# Minibinder design against a bacterial nitrogen regulatory protein

The target is a bacterial nitrogen regulatory protein.

Target sequence: MPDLAELFTPGRIALDVEATSKRQLLRELAELVARDLGVDAEAILEALLEREKLGSTAIGEGIAIPHARVESIDDLVGAFVRLVKGVDFDALDEEPVDLIFLLLAPVATSSAEHLRILAKLARALRDPELREALRHAESPERVLELLAAGRRQSRAA

Starting binder sequence: NKKEEILIKIAKLFKDILGEDEKEVLEILKKHPNSKIFKKLLEKNNPESIDELFIFILKLFVEKEIEERKKKKKQ

In silico complex, binder last:
Amino acid sequence: MPDLAELFTPGRIALDVEATSKRQLLRELAELVARDLGVDAEAILEALLEREKLGSTAIGEGIAIPHARVESIDDLVGAFVRLVKGVDFDALDEEPVDLIFLLLAPVATSSAEHLRILAKLARALRDPELREALRHAESPERVLELLAAGRRQSRAA
Amino acid sequence: NKKEEILIKIAKLFKDILGEDEKEVLEILKKHPNSKIFKKLLEKNNPESIDELFIFILKLFVEKEIEERKKKKKQ
């Protein structure tokens, strides 16, 4: 089972991004991954948009975790975007979303594996100290350090 | 029951990874009396619908946590 931080690379972390809508944000995420991996951005965007129709992936406190299963990848892939200004994401707490964690999975990924990663991500992001640190992170490498710091709690206990 | 097995697996994830009480997860699901979303997602029973079911339950817990935080902020 991969650790949360292993899903991300500096090339899939973008800080101080500008987007004015949910759709534009999802496009930025798709293009970020596509550029880094050399895959088709439109296929990723289509998958993410279809997922959002089932219900917003915003989980409150300015956080969203867009996710989809796509054909163009062989491994679980994470990407992170921090927005300069939060966008409306239909969040239950009505807060704009400015911290966005994308999770893409190969279409063959088991539900158990995919849900476990989503749960680990959700647990980490429920930590207010981690959210604050992510909002002030000055580099993609700092973001990776923050994500790695959270992994010890769930399995060691 | 296939649907019950899915819900139990999700509740176990909430316990094992998120630290939530399995009983509370099942109570939240039980108390959602008119959940067309739950039924639709469970009936499809494919990986995407199960992913969405997890997020839906997570959002209910987040809503509860937000309400509790507002109460504590008044201390």
């Amino acid at each position: 089972m991969p650790d949360l931080a292993e899903l991300f690379t500096p090339g899939r972390i973008a800080l101080d991004v500008e987007a004015t809508s949910k759709r534009q944000l999802l496009r930025e995420l798709a293009e970020l991954v596509a550029r880094d991996l050399g895959v088709d951005a439109e296929a990723i965007l289509e998958a993410l948009l279809e997922r959002e129709k089932l219900g917003s992936t915003a989980i409150g406190e300015g956080i969203a975790i867009p996710h989809a299963r796509v054909e163009s990848i062989d491994d679980l892939v994470g990407a992170f975007v921090r927005l300069v200004k939060g966008v409306d994401f239909d969040a239950l707490d009505e807060e704009p979303v400015d911290l966005i964690f994308l999770l893409l999975a190969p279409v063959a990924t088991s539900s158990a594996e995919h849900l476990r990663i989503l749960a680990k991500l959700a647990r980490a992001l429920r930590d207010p100290e981690l959210r604050e640190a992510l909002r002030h992170a000055e580099s993609p490498e700092r973001v990776l350090e923050l994500l790695a710091a959270g992994r010890r709690q769930s399995r060691a206990a | 029951n296939k649907k019950e097995e899915i819900l139990i697996k999700i509740a176990k994830l909430f316990k094992d990874i998120l630290g939530e009480d399995e009983k509370e997860v099942l109570e939240i699901l039980k108390k959602h009396p008119n959940s067309k979303i739950f039924k639709k997602l469970l009936e499809k029973n494919n990986p995407e619908s199960i992913d969405e079911l997890f997020i839906f339950i997570l959002k209910l817990f987040v809503e509860k946590e937000i309400e509790e935080r507002k109460k504590k902020k008044k201390q």

All structures and binding effects here are computed predictions, presumably reasonable guesses but not measurements.

## Contacts around the target's Leu115, Asp93 and Arg69

The first mutant, L13F, enlarges a leucine in the binder's helix 1 that rests against the target's Leu115 and Arg116. It is predicted to bind far worse than the starting design, which remains the incumbent (the best design so far). No reliable pose emerges, so crowding by the ring is only a possible explanation.

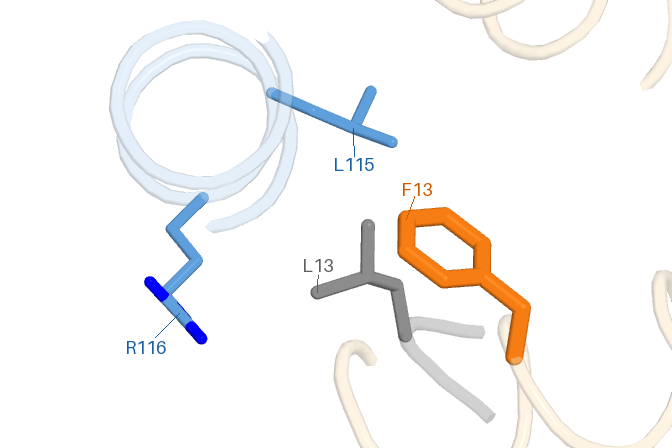
L13F beside the target's Leu115 and Arg116, with the old side chain in gray, the new one in orange and target residues in blue. Dashes in these pictures mark polar contacts in a single prediction; the text goes by what most predictions agree on, which may be fewer bonds.

E63F replaces a glutamate in the binder's helix 4 that has no consistent contact with the target. The mutant is superior by the score and becomes the incumbent. Phe63 lies against the target's loop residues Leu92 and Asp93. The gain may come from removing a negative charge near Asp93 as much as from the added contact.

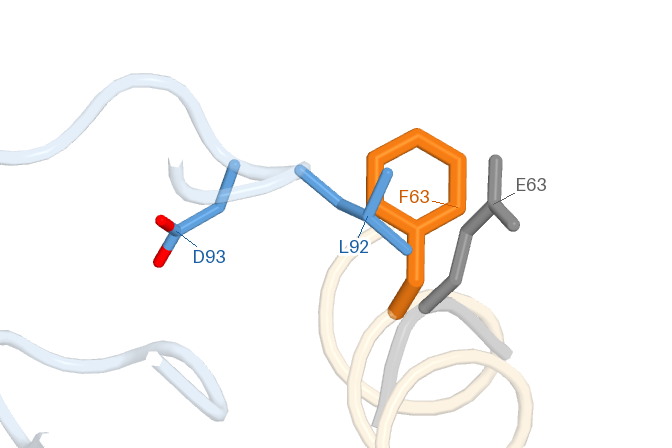
E63F with the target's Leu92 and Asp93.

The binder's Pro47, early in helix 4, touches the target's Arg69. P47K is predicted to destabilize the complex severely and is discarded. Its pose is too uncertain to interpret, though a positive charge near arginine or the loss of proline's rigidity could be responsible.

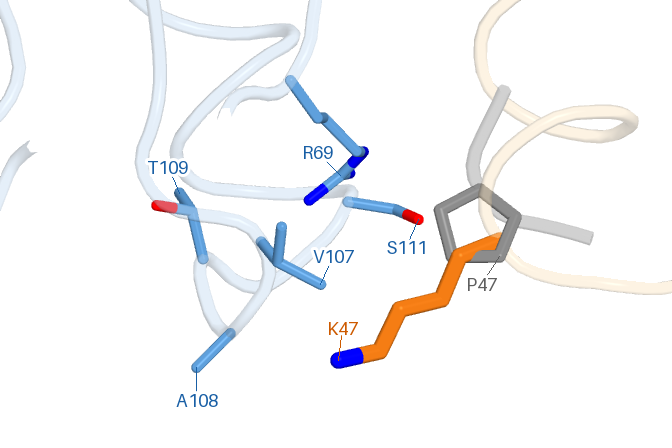
P47K near the target's Arg69, Val107, Ala108, Thr109 and Ser111.

## Helix 4 near the target's Arg51 and Leu54

E52A trims a binder glutamate that forms a salt bridge with the target's Arg51 and touches its Leu54. Predicted binding improves, and the change joins E63F in the incumbent. Ala52 gives up the bridge but keeps the Leu54 contact, and the binder's Leu41 now reaches Leu54 too. A small side chain probably lets these nonpolar surfaces settle together.

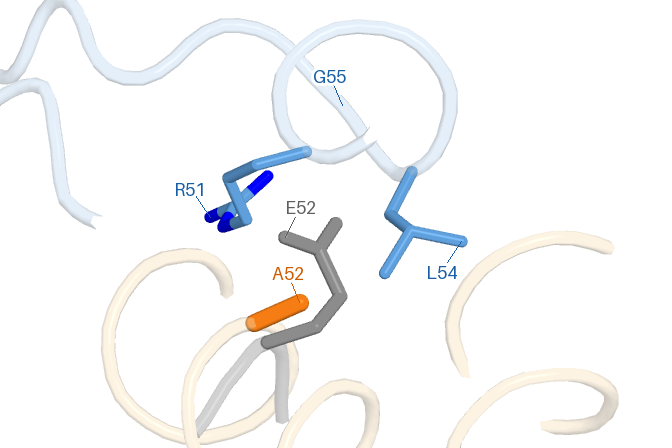
E52A with the target's Arg51, Leu54 and Gly55.

A52K puts a long, positive side chain in place of that alanine against the target's Leu54. This mutant is far inferior by the score, so alanine stays. No dependable pose is found; extra bulk and repulsion from the target's Arg51 are plausible causes.

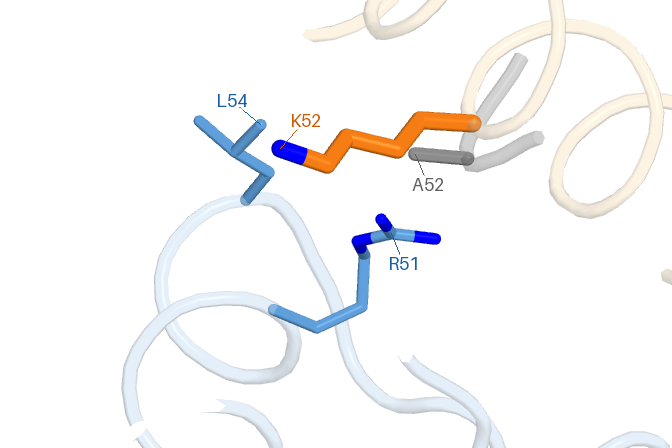
A52K with the target's Arg51 and Leu54.

## Along helix 4

The binder's Asp51 makes a salt bridge with the target's Arg69 and a hydrogen bond to its His114. Lengthening it with D51E leaves predicted binding about the same, and the incumbent stands. Glu51 preserves both interactions and also touches the target's Leu115 and Leu118. The carboxylate appears to matter more than its reach.

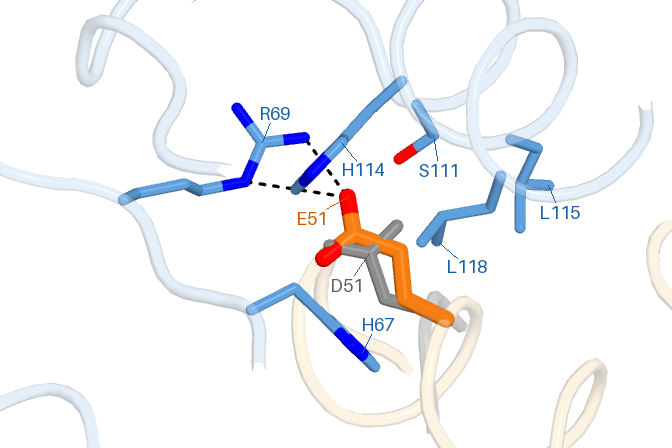
D51E among the target's His67, Arg69, Ser111, His114, Leu115 and Leu118.

L60F alters a binder leucine that only grazes the target's Leu92. The mutant is level with the incumbent by the score and is not kept. Phe60 finds no lasting partner, suggesting that this position lies outside the working interface.

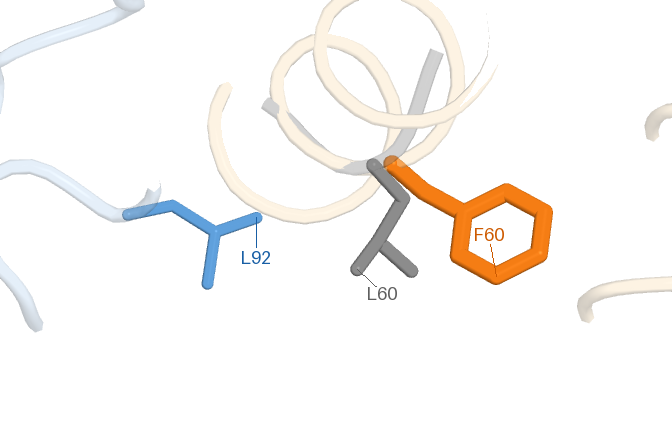
L60F near the target's Leu92.

F54M exchanges the binder's ring against the target's Leu115, Leu118 and Ala119 for a flexible chain. The complex is predicted to be strongly destabilized, and Phe54 is retained. Met54 reaches only Leu115, while helix 1 loses contact with the target's Lys120 and Ala122. The ring likely both covers this hydrophobic patch and supports the neighboring binder helix.

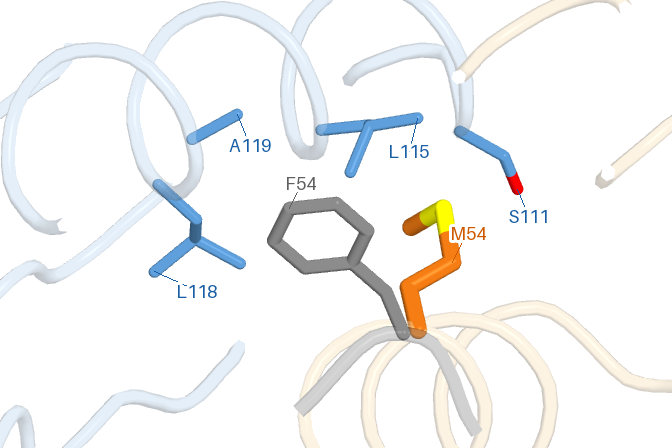
F54M with the target's Ser111, Leu115, Leu118 and Ala119.

The binder's Glu48 leans on the target's Arg69. With E48T, predicted binding hardly moves, and the change is left out. Thr48 merely brushes the target's Arg51, Leu54 and Arg69, so the glutamate's contact seems dispensable.

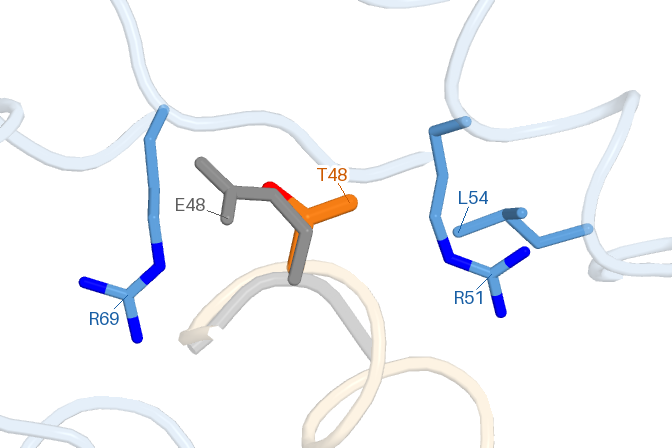
E48T with the target's Arg51, Leu54 and Arg69.

E65D shortens a binder glutamate that is salt-bridged to the target's Arg126. It is neither superior nor inferior by the score, so Glu65 remains. Asp65 makes no persistent contact, which suggests the bridge is worth little.

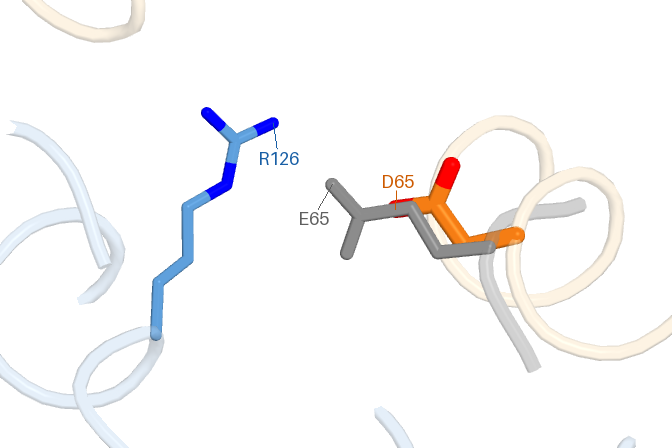
E65D with the target's Arg126.

F63N swaps the binder's ring on the target's Leu92 and Asp93 for a small, neutral amide. The predicted stability of the complex is essentially unchanged, and Phe63 stays. Asn63 touches only Leu92. Since it does about as well, the earlier gain probably owes more to losing the glutamate than to adding an aromatic ring.

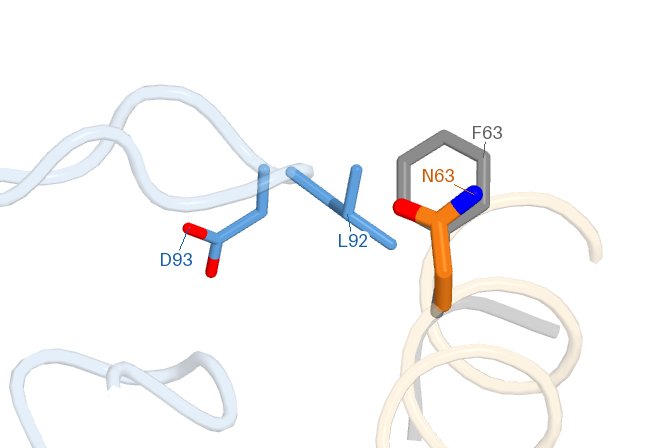
F63N with the target's Leu92 and Asp93.

E65R reverses the binder's charge in the salt bridge with the target's Arg126. The mutant is predicted to bind about as well as the incumbent and is not adopted. Arg65 sits close to Arg126 with no evident penalty, perhaps because water screens charges at this site.

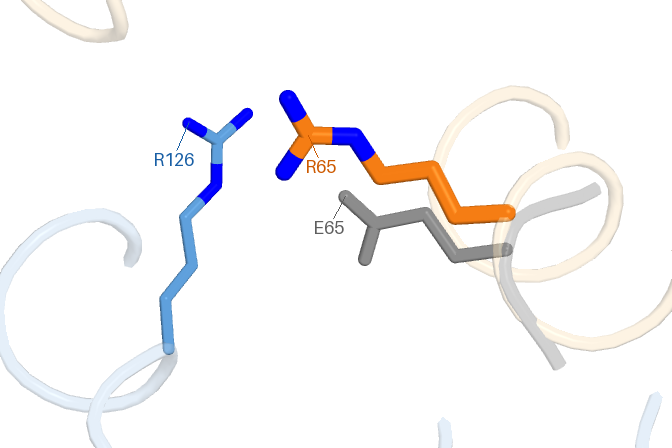
E65R with the target's Arg126.

I55Y enlarges a binder residue that touches the target's His67. By the score it is a tie, and Ile55 is kept. Tyr55 hydrogen-bonds to the backbone of the target's Thr57 and contacts Ile59, Ile65 and His67. Meanwhile, helix 1 trades some of its contacts for others, which may offset any benefit.

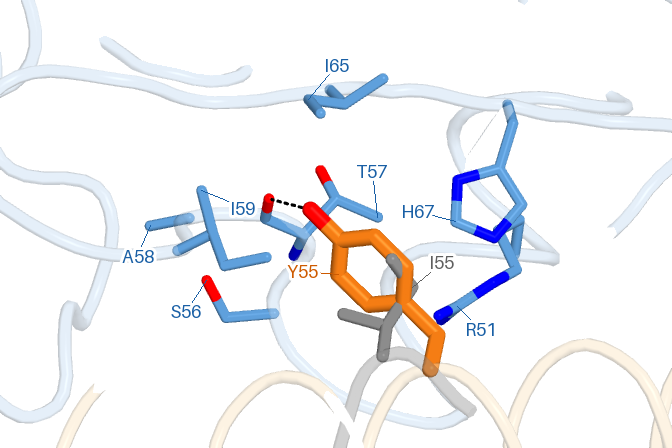
I55Y among the target's Ser56, Thr57, Ile59, Ile65 and His67.

## Helix 1 and the far end of helix 4

L18V shortens a binder leucine lying against the target's Ala122 and Arg123. The change is predicted to stabilize the complex and is carried forward with E63F and E52A. Val18 only skims Arg123, but contacts shift along helix 1: the binder's Asp16 gains a salt bridge to the target's Arg116, Leu13 moves onto the target's Ala112, and Ile17 onto its Leu115. The smaller residue may allow the helix to seat more favorably.

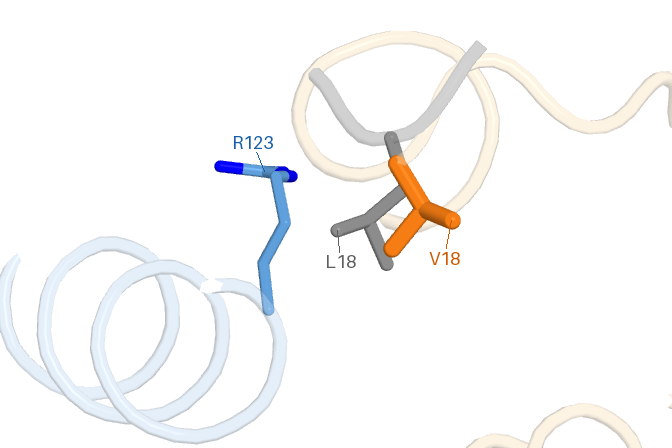
L18V near the target's Arg123, with the old binder laid onto the new pose.

The binder's Ile66 rests on the target's Gly60 and Glu61. I66K is predicted to bind much worse and is dropped. Lys66 forms salt bridges with the target's Asp93 and Glu95, but it leaves Gly60, and helix 1 loses the Asp16 bridge. Exposed charge pairs apparently cannot replace a nonpolar fit against this loop.

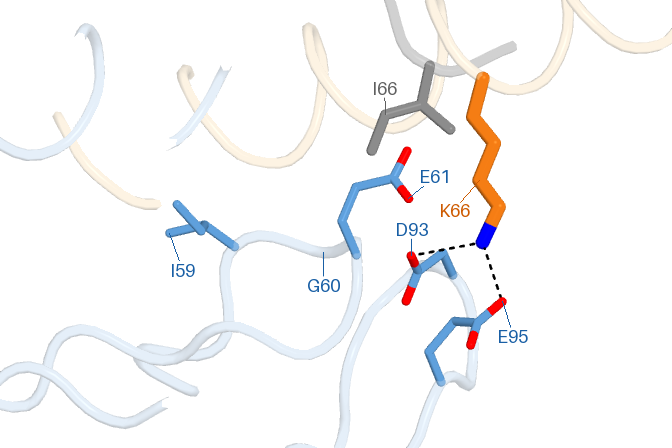
I66K with the target's Ile59, Gly60, Glu61, Asp93 and Glu95.

L13V shrinks the binder leucine that now touches the target's Ala112. The mutant is greatly inferior by the score, so Leu13 stays. Val13 has no regular target contact, and the binder's Asp51 loses a hydrogen bond to the target's Ser111. With phenylalanine also faring badly, this position seems to need leucine's size and shape.

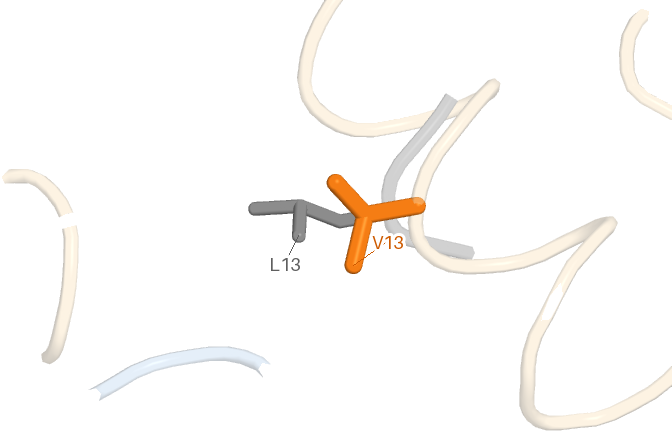
L13V, with the old binder laid onto the new pose and no target residue close enough to draw.

I17V removes a methyl group from a binder residue that contacts the target's Leu115 and Arg116 and has a backbone hydrogen bond to its Arg123. A large destabilization is predicted, and the incumbent holds. Val17 touches the target's Ala119 and Arg123 instead, while the binder's Leu13 leaves Ala112 and the Asp16 bridge disappears. Isoleucine's extra reach probably helps keep helix 1 in place.

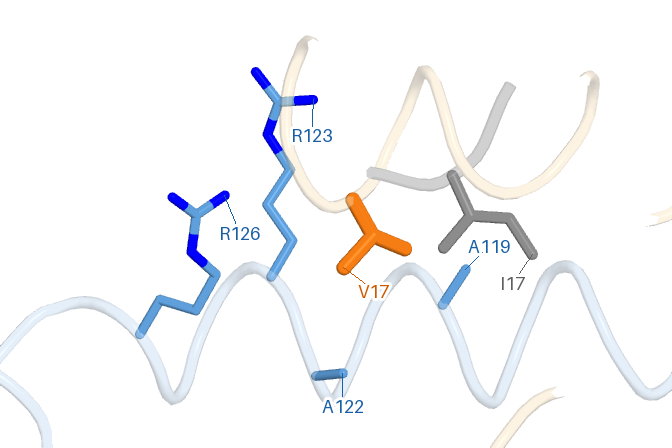
I17V with the target's Ala119, Ala122, Arg123 and Arg126, and the old binder laid onto the new pose.

## The whole interface

The best design combines L18V, E52A and E63F. It has a confidently modelled interface and is predicted to bind far better than the starting design.

Final binder sequence: NKKEEILIKIAKLFKDIVGEDEKEVLEILKKHPNSKIFKKLLEKNNPESIDALFIFILKLFVFKEIEERKKKKKQ

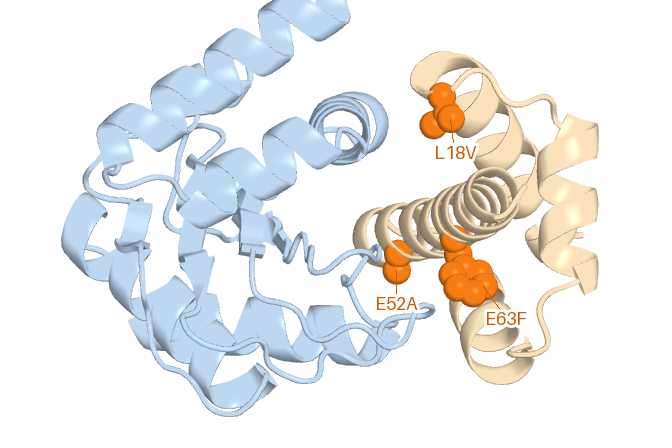
The final complex, with the target in pale blue, the binder in pale orange and the side chains changed by L18V, E52A and E63F as orange spheres.

The predictions favor a closely fitted hydrophobic face against the target helix running from Ala112 to Arg123. On the binder, that means leucine at 13, isoleucine at 17 and phenylalanine at 54, with the smaller valine at 18. They also favor proline at 47 beside the target's Arg69, alanine at 52 against its Leu54, and nonpolar isoleucine at 66 against its Gly60 and Glu61.

Either acidic residue at binder position 51 pairs with the target's Arg69 and His114. Position 63 appears to prefer a neutral side chain, aromatic or polar, near the target's Asp93. Binder positions 48, 55, 60 and 65 tolerate the changes tried.

The predictions argue against lysine at binder positions 47, 52 and 66, resizing Leu13, shortening Ile17, and replacing Phe54 with methionine. An added salt bridge is not enough to make a better design here, as the modelled complex seems to depend more on nonpolar fit.